Nanobody swaps against the nucleoid-associated protein CR997_11210

The target was the nucleoid-associated protein CR997_11210 from an Acidobacteriota bacterium.

Target sequence: MDLQALMAQAKNMQNDMKENLSKMAIRARSGGGMVEVVINGHKELTQIEISDEALKDPEMLPDLILAAVNVAYAEVESRVKDQFMGSLGGLDLSAISNMFKGS

Starting nanobody, numbered sequentially along the chain: DVQLVESGGGVVQPGGSLRLSCVASGYTVSRLSVGWYRQAPGKEREKVAHIRVGGSTSYADSAKGRFTISRDESKNTVYLQMNSLRPEDTAAYYCRALNVSTGGDYWGQGTLVTVSS

Predicted structure:
């Protein structure tokens, strides 16, 4: 595999991973489901659902949202790491290593 | 896992004072959003005071000017100072904590407050 082909393979893999992260949807909840948020692999919050029960408790609602967001960030960090490790399994690491040694 | 233990309830005459304690274990109280609730016999449970993680406080209309909620991080405890107590304050009092790091929601077992002459 020549250098140009290897660089094209790496770029395609980078683009695929970027798209996969955008399509991830991780749901996180607080207060037993009083608030739910959705986060994608780019750590962008894409949805907030607030229950009627949560709306009736305006003093707790900000902390319910904070809790759901904190759970979401913790979960996506682990899931993105697993997605990245899976993508590395498709890479030809010996070809990349040989490229750096030959260069 | 958070455990909450209330204490400080008792019998007091009208106009008296009590301080309730809610001792948390298993997590730092600085990450807990804590409310005090009460339930009198035959009535619905109602929130009387709340302290958010950032420290801001709020009170039900029935408690404003008489009750003060506070947090002591060194003792991992939330207090409810109840002054100028009235017979209608007679209830079981419960603390409830939301862990803003884990999303967990916890209740204590309650402490009884009786206000009578």
């Amino acid at each position: 595999m020549d250098l140009q082909a290897l660089m094209a393979q790496a770029k395609n893999m980078q683009n695929d991973m970027k798209e996969n992260l955008s399509k991830m949807a991780i749901r996180a909840r607080s207060g037993g489901g009083m608030v739910e948020v959705v986060i994608n692999g780019h750590k962008e919050l894409t949805q907030i659902e607030i229950s009627d029960e949560a709306l009736k408790d305006p003093e707790m609602l900000p902390d319910l949202i904070l809790a759901a967001v904190n759970v979401a960030y913790a979960e996506v960090e682990s899931r993105v790491k697993d997605q990245f490790m899976g993508s590395l399994g498709g890479l030809d690491l010996s070809a990349i290593s040989n490229m750096f040694k030959g260069s | 896992d958070v455990q909450l233990v209330e204490s400080g309830g008792g019998v007091v005459q009208p106009g008296g004072s009590l301080r309730l304690s809610c001792v948390a274990s298993g997590y730092t109280v600085s990450r807990l959003s804590v409310g005090w609730y009460r339930q009198a016999p035959g009535k619905e449970r109602e929130k009387v005071a709340h302290i958010r993680v950032g420290g801001s406080t709020s009170y039900a209309d029935s408690a404003k000017g008489r009750f003060t909620i506070s947090r002591d991080e060194s003792k991992n405890t939330v207090y409810l100072q109840m002054n100028s107590l009235r017979p209608e304050d007679t209830a079981a009092y419960y603390c409830r904590a939301l862990n803003v790091s884990t999303g967990g929601d916890y209740w204590g077992q309650g402490t009884l407050v009786t206000v009578s002459s």

All structures and binding effects described here were computed, not measured.

Trial 1 made the binder swaps S33A+R52Q. In CDR1, S33 had hydrogen-bonded to target D63, and in CDR2, R52 had rested against target P62 and D63. In the prediction, the pair rendered the binder far less sticky. No reliable pose emerged, so neither swap could be singled out, and the starting design remained the incumbent, the best so far.

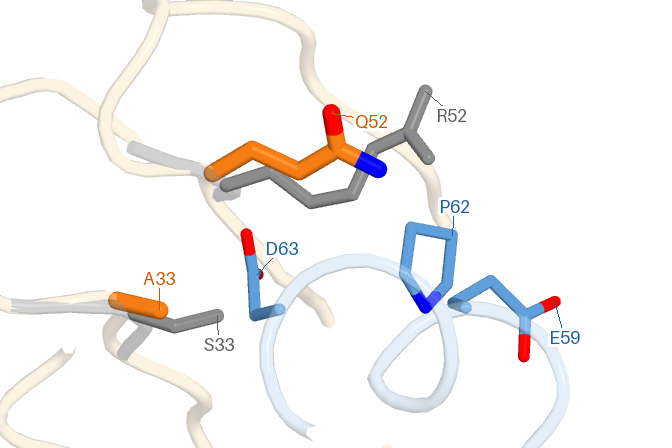
S33A+R52Q near target E59, P62 and D63, with old side chains gray, new ones orange and target residues blue. Only one of the repeated predictions is pictured each time, with dashes for its possible hydrogen bonds; the description keeps to bonds found in a majority of the models.

Trial 2 made S101D in CDR3, where the serine had grazed target N70 and V71. As a result of the swap, predicted affinity increased, and this variant became the incumbent. D101 touched the same residues just as lightly, while binder V53 gained packing against target D63. The benefit may have been indirect, since the aspartate's own contacts did not explain it.

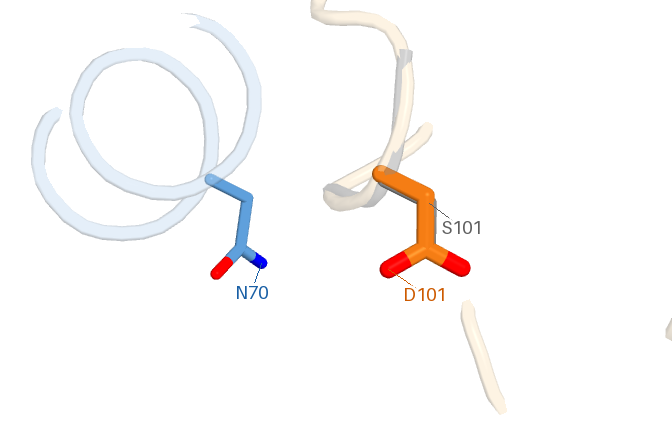
S101D beside target N70.

Trial 3 combined R96I+V100I+T102A in CDR3. R96 had formed a salt bridge with target D57 and leaned on M60. V100 had packed against target D63, L66 and A67, with a backbone hydrogen bond to N70, and T102 had brushed target V71. Once these swaps were made, binding was expected to decrease relative to the incumbent. I96 had no lasting contact, I100 lost target A67, and binder V53 left target D63. New contacts elsewhere, including a salt bridge from binder R45 to target E53, apparently did not compensate.

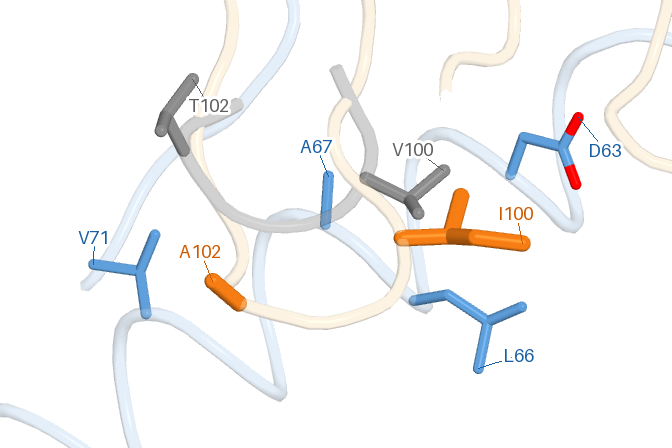
V100I and T102A with target D63, L66, A67 and V71.

Trial 4 considered R52Y, replacing the arginine that lay against target P62 and D63. The swap was predicted to worsen binding greatly. Y52 hydrogen-bonded to the backbone of target E59 and packed against E59 and D63, but no longer P62, while binder V53 lost its packing on target D63. A rigid ring may have fitted this part of CDR2 less well than a flexible chain.

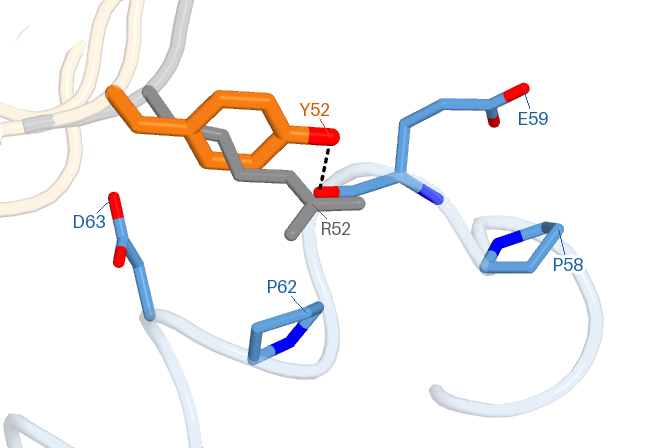
R52Y with target P58, E59, P62 and D63.

Trial 5 paired L98I+D101G in CDR3. L98 had nestled against M60, D63 and L64 on a target helix, and D101 had skimmed target N70 and V71. In silico, affinity declined sharply relative to the incumbent. Binder I98 and V53 both lost target D63, and binder V100 lost target L66. Isoleucine's earlier branching or glycine's flexibility could have unsettled the loop.

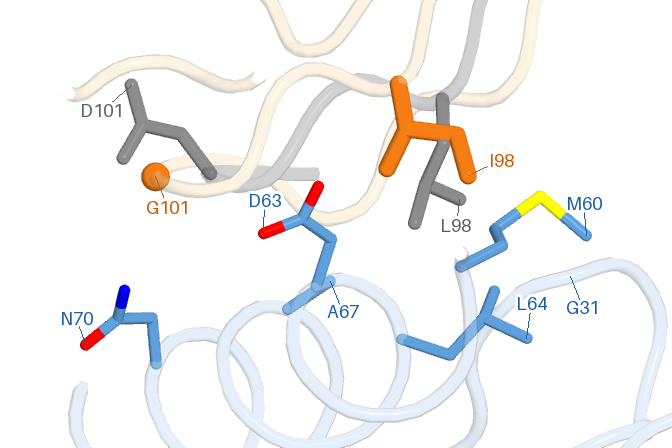
L98I+D101G with target G31, M60, D63, L64, A67 and N70.

Trial 6 made R52Q alone, again removing the arginine next to target P62 and D63. In the model, this left the binder about as sticky as before, and the incumbent stayed. Q52 traded that packing for a hydrogen bond to the backbone of target E59, apparently an even exchange. This cast suspicion on S33A in trial 1, although that design had also lacked D101.

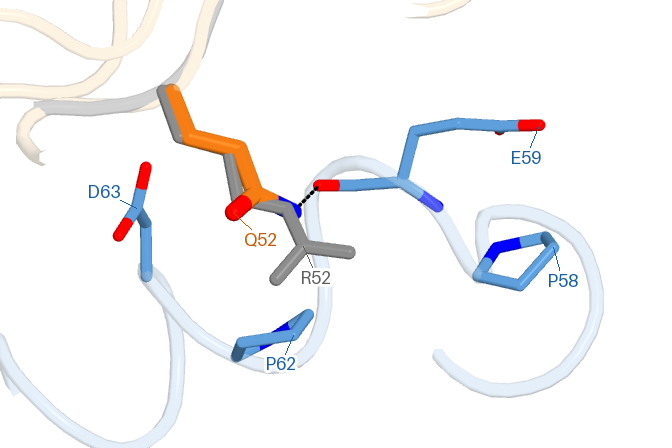
R52Q with target P58, E59, P62 and D63.

Trial 7 combined R52Q+S58A+G104D. R52 had contacted target P62 and D63, S58 in CDR2 had only just reached target E59, and G104 in CDR3 had no stable partner. As a result of the three swaps, computed affinity increased, and all were carried forward. Q52 bonded to the backbone of target E59 and packed against D63, A58 settled against target E59, and D104 made no persistent contact. Since R52Q alone had been neutral, the gain probably required one or both of its companions.

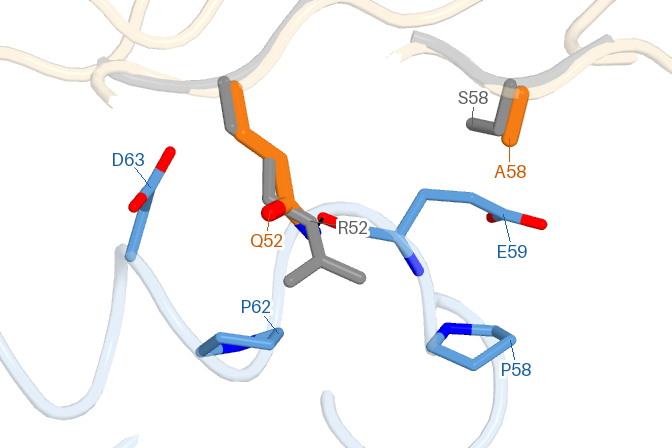
R52Q and S58A with target P58, E59, P62 and D63.

Trial 8 made L32Y+D101S. L32 in CDR1 had no regular contact with the target, and D101 had lightly touched target N70 and V71. Once this variant was modelled, binding was expected to fall far below the incumbent's. The contacts were essentially unchanged and offered no explanation. The result agreed with the preference for aspartate in trial 2, but Y32 could also have contributed.

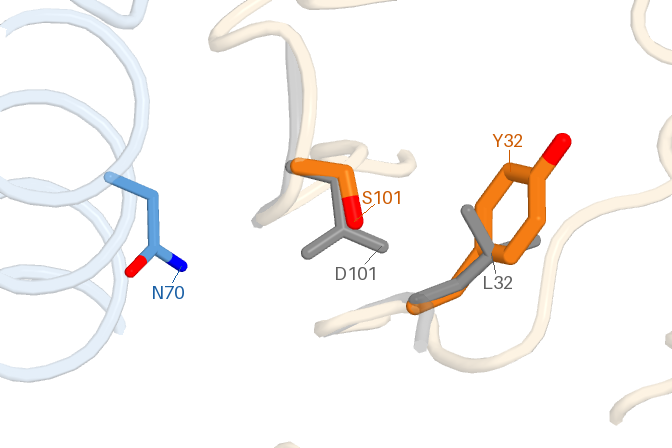
L32Y+D101S with target N70.

Trial 9 considered S33Y+R96N. S33 had hydrogen-bonded to target D63, while R96 had paired with target D57 and lain against M60. The combination was predicted to worsen binding severely. Y33 packed against target M60 and D63 without the hydrogen bond, and N96 merely grazed target M60. Binder K47, in the framework, lost a salt bridge to target E59, and binder H50 lost target M60. Both the added bulk and the missing charge pairs were plausible causes.

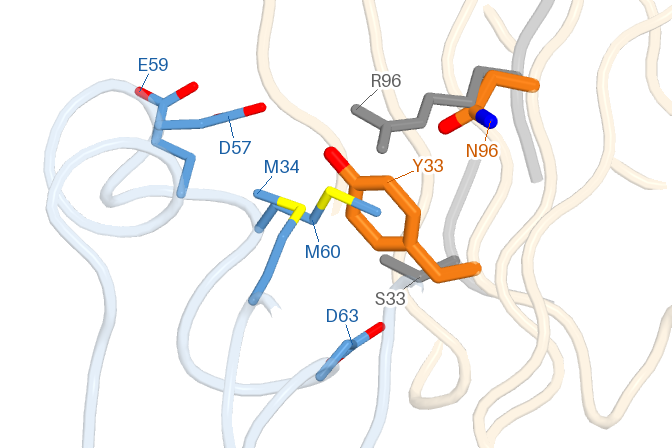
S33Y+R96N with target M34, D57, E59, M60 and D63.

Trial 10 combined S33G+V53L+D101L. S33 and the CDR2 residue V53 had each packed against and hydrogen-bonded to target D63, V53 through its backbone, while D101 had brushed target N70 and V71. In silico, affinity declined steeply relative to the incumbent. The binder shifted, and L101 formed backbone hydrogen bonds with the target loop at G31 and G32. Binder Y37 and K47 lost their bonds to target D57, and binder Q52 its bond to target E59, so the new pose seemingly cost more than it offered.

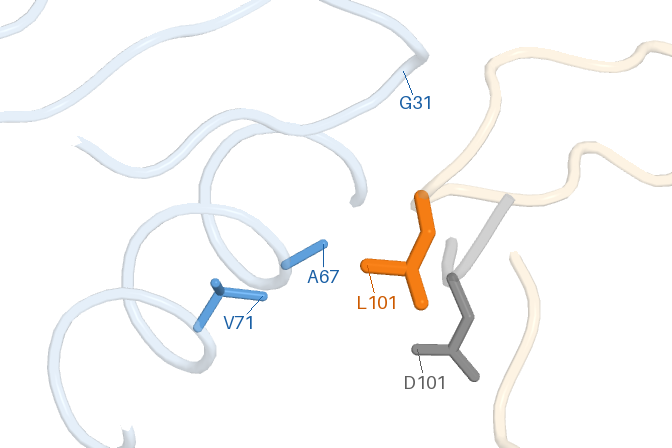
D101L with target G31, A67 and V71, the old binder laid onto the new pose.

Trial 11 paired S33R+L98Y. Both old residues had contacted target D63, and L98 had also reached target M60 and L64. In the prediction, the swaps rendered the binder much less sticky. The model found no dependable placement for it. Two larger side chains aimed at the same stretch of helix may have crowded the interface.

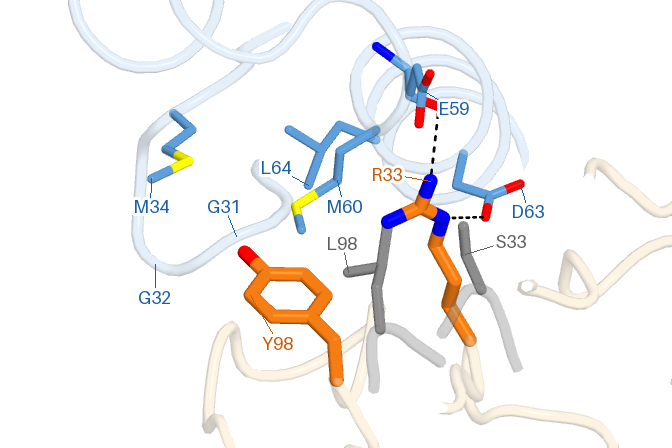
S33R+L98Y with target residues including M60, D63 and L64.

Trial 12 made V53K+A58N in CDR2, where V53 had engaged target D63 and A58 had rested on target E59. As a result of the pair, predicted affinity decreased greatly. K53 kept the backbone hydrogen bond but not the packing, N58 still met target E59, and binder V100 lost target A67. Lysine formed no salt bridge despite the nearby acid, though its share of the loss was unclear.

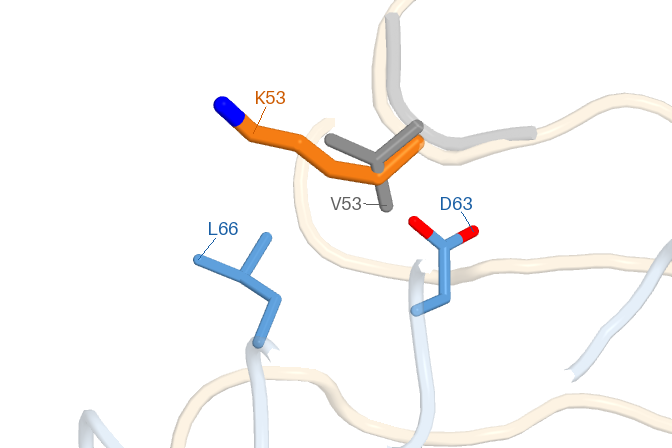
V53K with target D63 and L66.

Trial 13 made V100K, replacing the valine that sat against target D63, L66 and A67 and bonded through its backbone to N70. Once lysine was in place, binding was expected to drop far below the incumbent's. K100 retained only target L66, and binder V53 lost its hold on target D63. This single swap suggested that the helix surface suited a compact nonpolar group better than a long charged one.

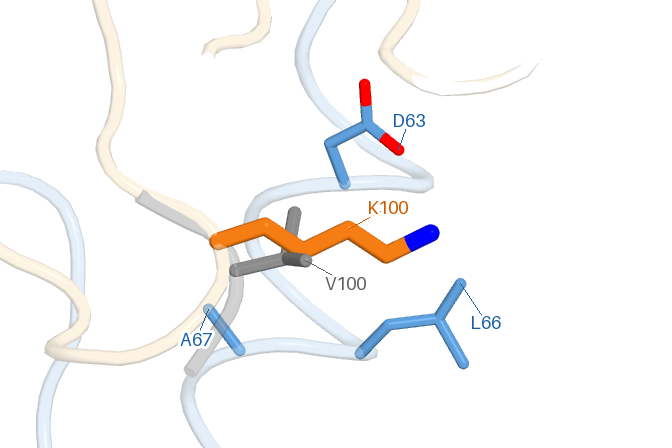
V100K with target D63, L66 and A67.

Trial 14 considered V100H+D101W+D105Q in CDR3. V100 had lain along the target helix, D101 had skimmed target N70 and V71, and D105 had grazed target G31 and G32. Together the swaps were predicted to worsen binding greatly. No trustworthy pose was available to explain why, although losing the valine would fit trial 13.

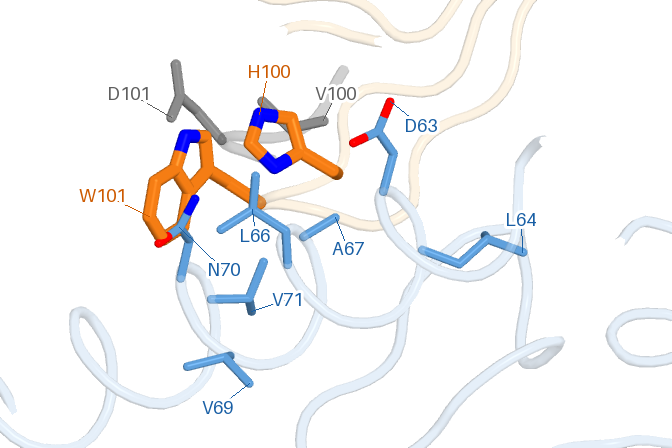
V100H and D101W laid onto the earlier design's pose, with target residues including D63, L66, A67 and N70.

Trial 15 combined S33T+V53F+D101Y, one swap in each CDR. S33 and V53 had held target D63, and D101 had faintly touched target N70 and V71. In silico, affinity fell far below the incumbent's. The binder could not be placed with confidence, so crowding by the larger side chains remained only a guess.

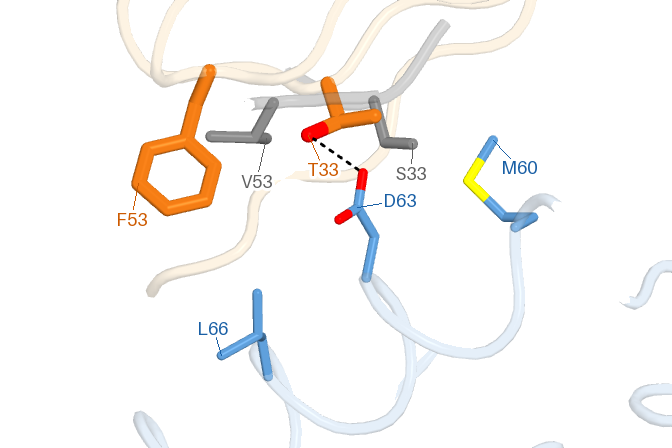
S33T and V53F with target M60, D63 and L66.

Trial 16 made V53I, at the valine that packed against target D63 and bonded to it through the backbone. In the model, this rendered the binder neither clearly more nor less sticky, and valine was kept. I53 lost the packing but preserved the hydrogen bond, suggesting that this packing was dispensable with a similar nonpolar residue in place.

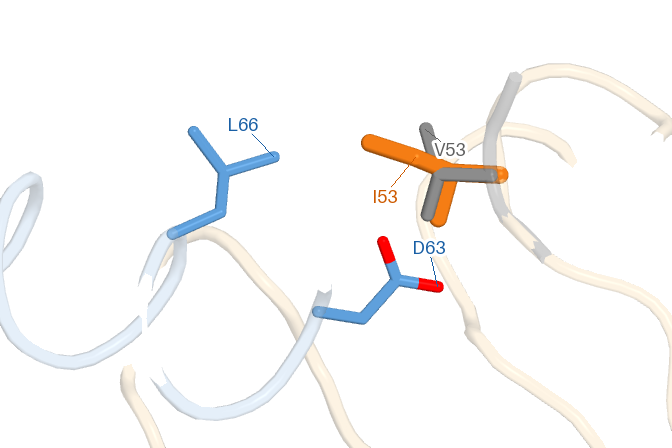
V53I with target D63 and L66.

Trial 17 paired S33D+D105L. S33 had hydrogen-bonded to target D63, and D105 had just reached target G31 and G32. As a result of these swaps, predicted affinity increased, giving a new incumbent. L105 packed against target G31, while D33 lay against target D63, bringing like charges close. Binder Y37 and R96 also lost their bonds to target D57. Leucine's packing may have outweighed these apparent costs, but the two swaps were not separated.

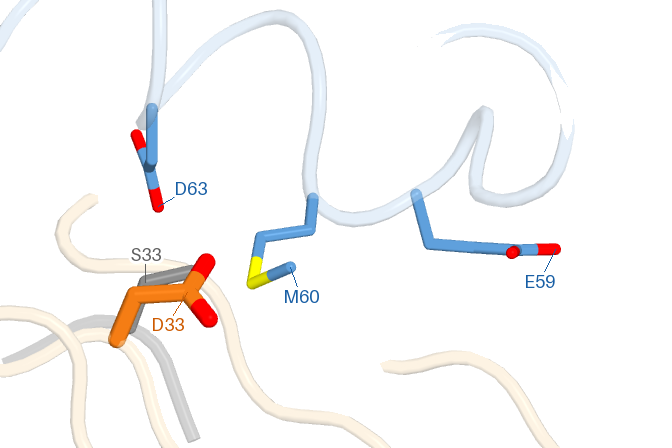
S33D with target E59, M60 and D63.

Trial 18 made D33Y+Q52H. D33 had adjoined target D63, and Q52 had bonded to the backbone of target E59. Once both were replaced, binding was expected to decrease relative to the incumbent. Y33 packed against target M60 and D63, H52 hydrogen-bonded to target D63, and binder L105 gained target M34 and M60. However, binder H50 lost target M60 and binder V53 lost target D63, so the rings may have displaced more useful contacts.

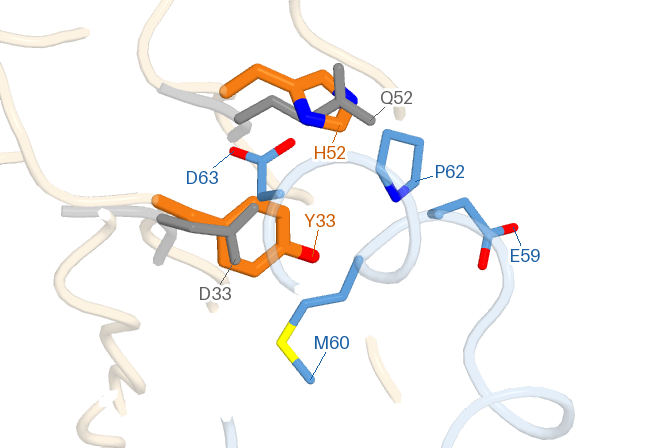
D33Y+Q52H with target E59, M60, P62 and D63.

Trial 19 considered D33N, which removed the negative charge beside target D63 with little change in shape. It was predicted to worsen binding greatly. N33 gained a hydrogen bond to target D63, yet binder H50 again lost target M60, and binder V53 lost both its bond and its packing to target D63. Aspartate may have supported the seating of CDR2, though the contacts did not reveal how.

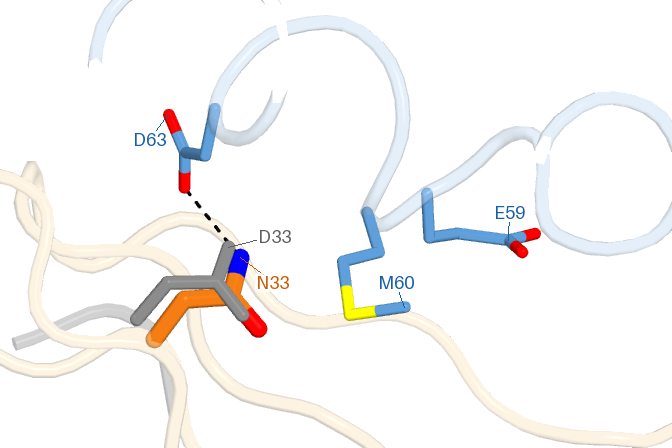
D33N with target E59, M60 and D63.

The best design overall came from trial 17 and carried S33D+R52Q+S58A+S101D+G104D+D105L. Its predicted binding was far better than the starting design's, and its interface was modelled with confidence.

Final sequence: DVQLVESGGGVVQPGGSLRLSCVASGYTVSRLDVGWYRQAPGKEREKVAHIQVGGSTAYADSAKGRFTISRDESKNTVYLQMNSLRPEDTAAYYCRALNVDTGDLYWGQGTLVTVSS

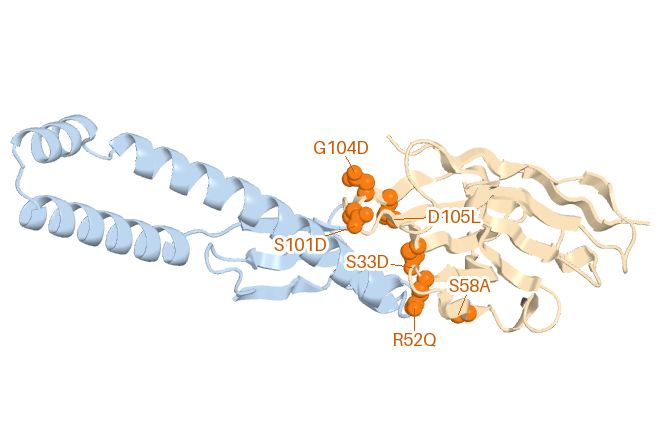
The final complex, with the target pale blue, the binder pale orange and side chains that differ from the start as orange spheres.

Taken together, the predictions favored a binder that covered the target helix from M60 to N70 with modest nonpolar side chains: L98 against target M60, D63 and L64, V100 against target D63 and L66, and valine or isoleucine at 53, its backbone bonded to target D63. Around this core, binder K47 supplied a positive charge for target D57 and E59, binder H50, Q52 and A58 gathered at target E59, and binder R96 rested on target M60. Binder G103 and L105 met the target loop at G31.

The predictions also favored aspartate over asparagine at binder position 33 and over serine at 101, which simple charge matching would not have suggested. They disfavored lysine at 100 and tyrosine at 52. Designs with bulky residues at 33, or without R96 or L98, fared poorly too, though always alongside other swaps. A new hydrogen bond was no guarantee of better predicted binding, especially when it came at the expense of the backbone bond from binder V53 to target D63.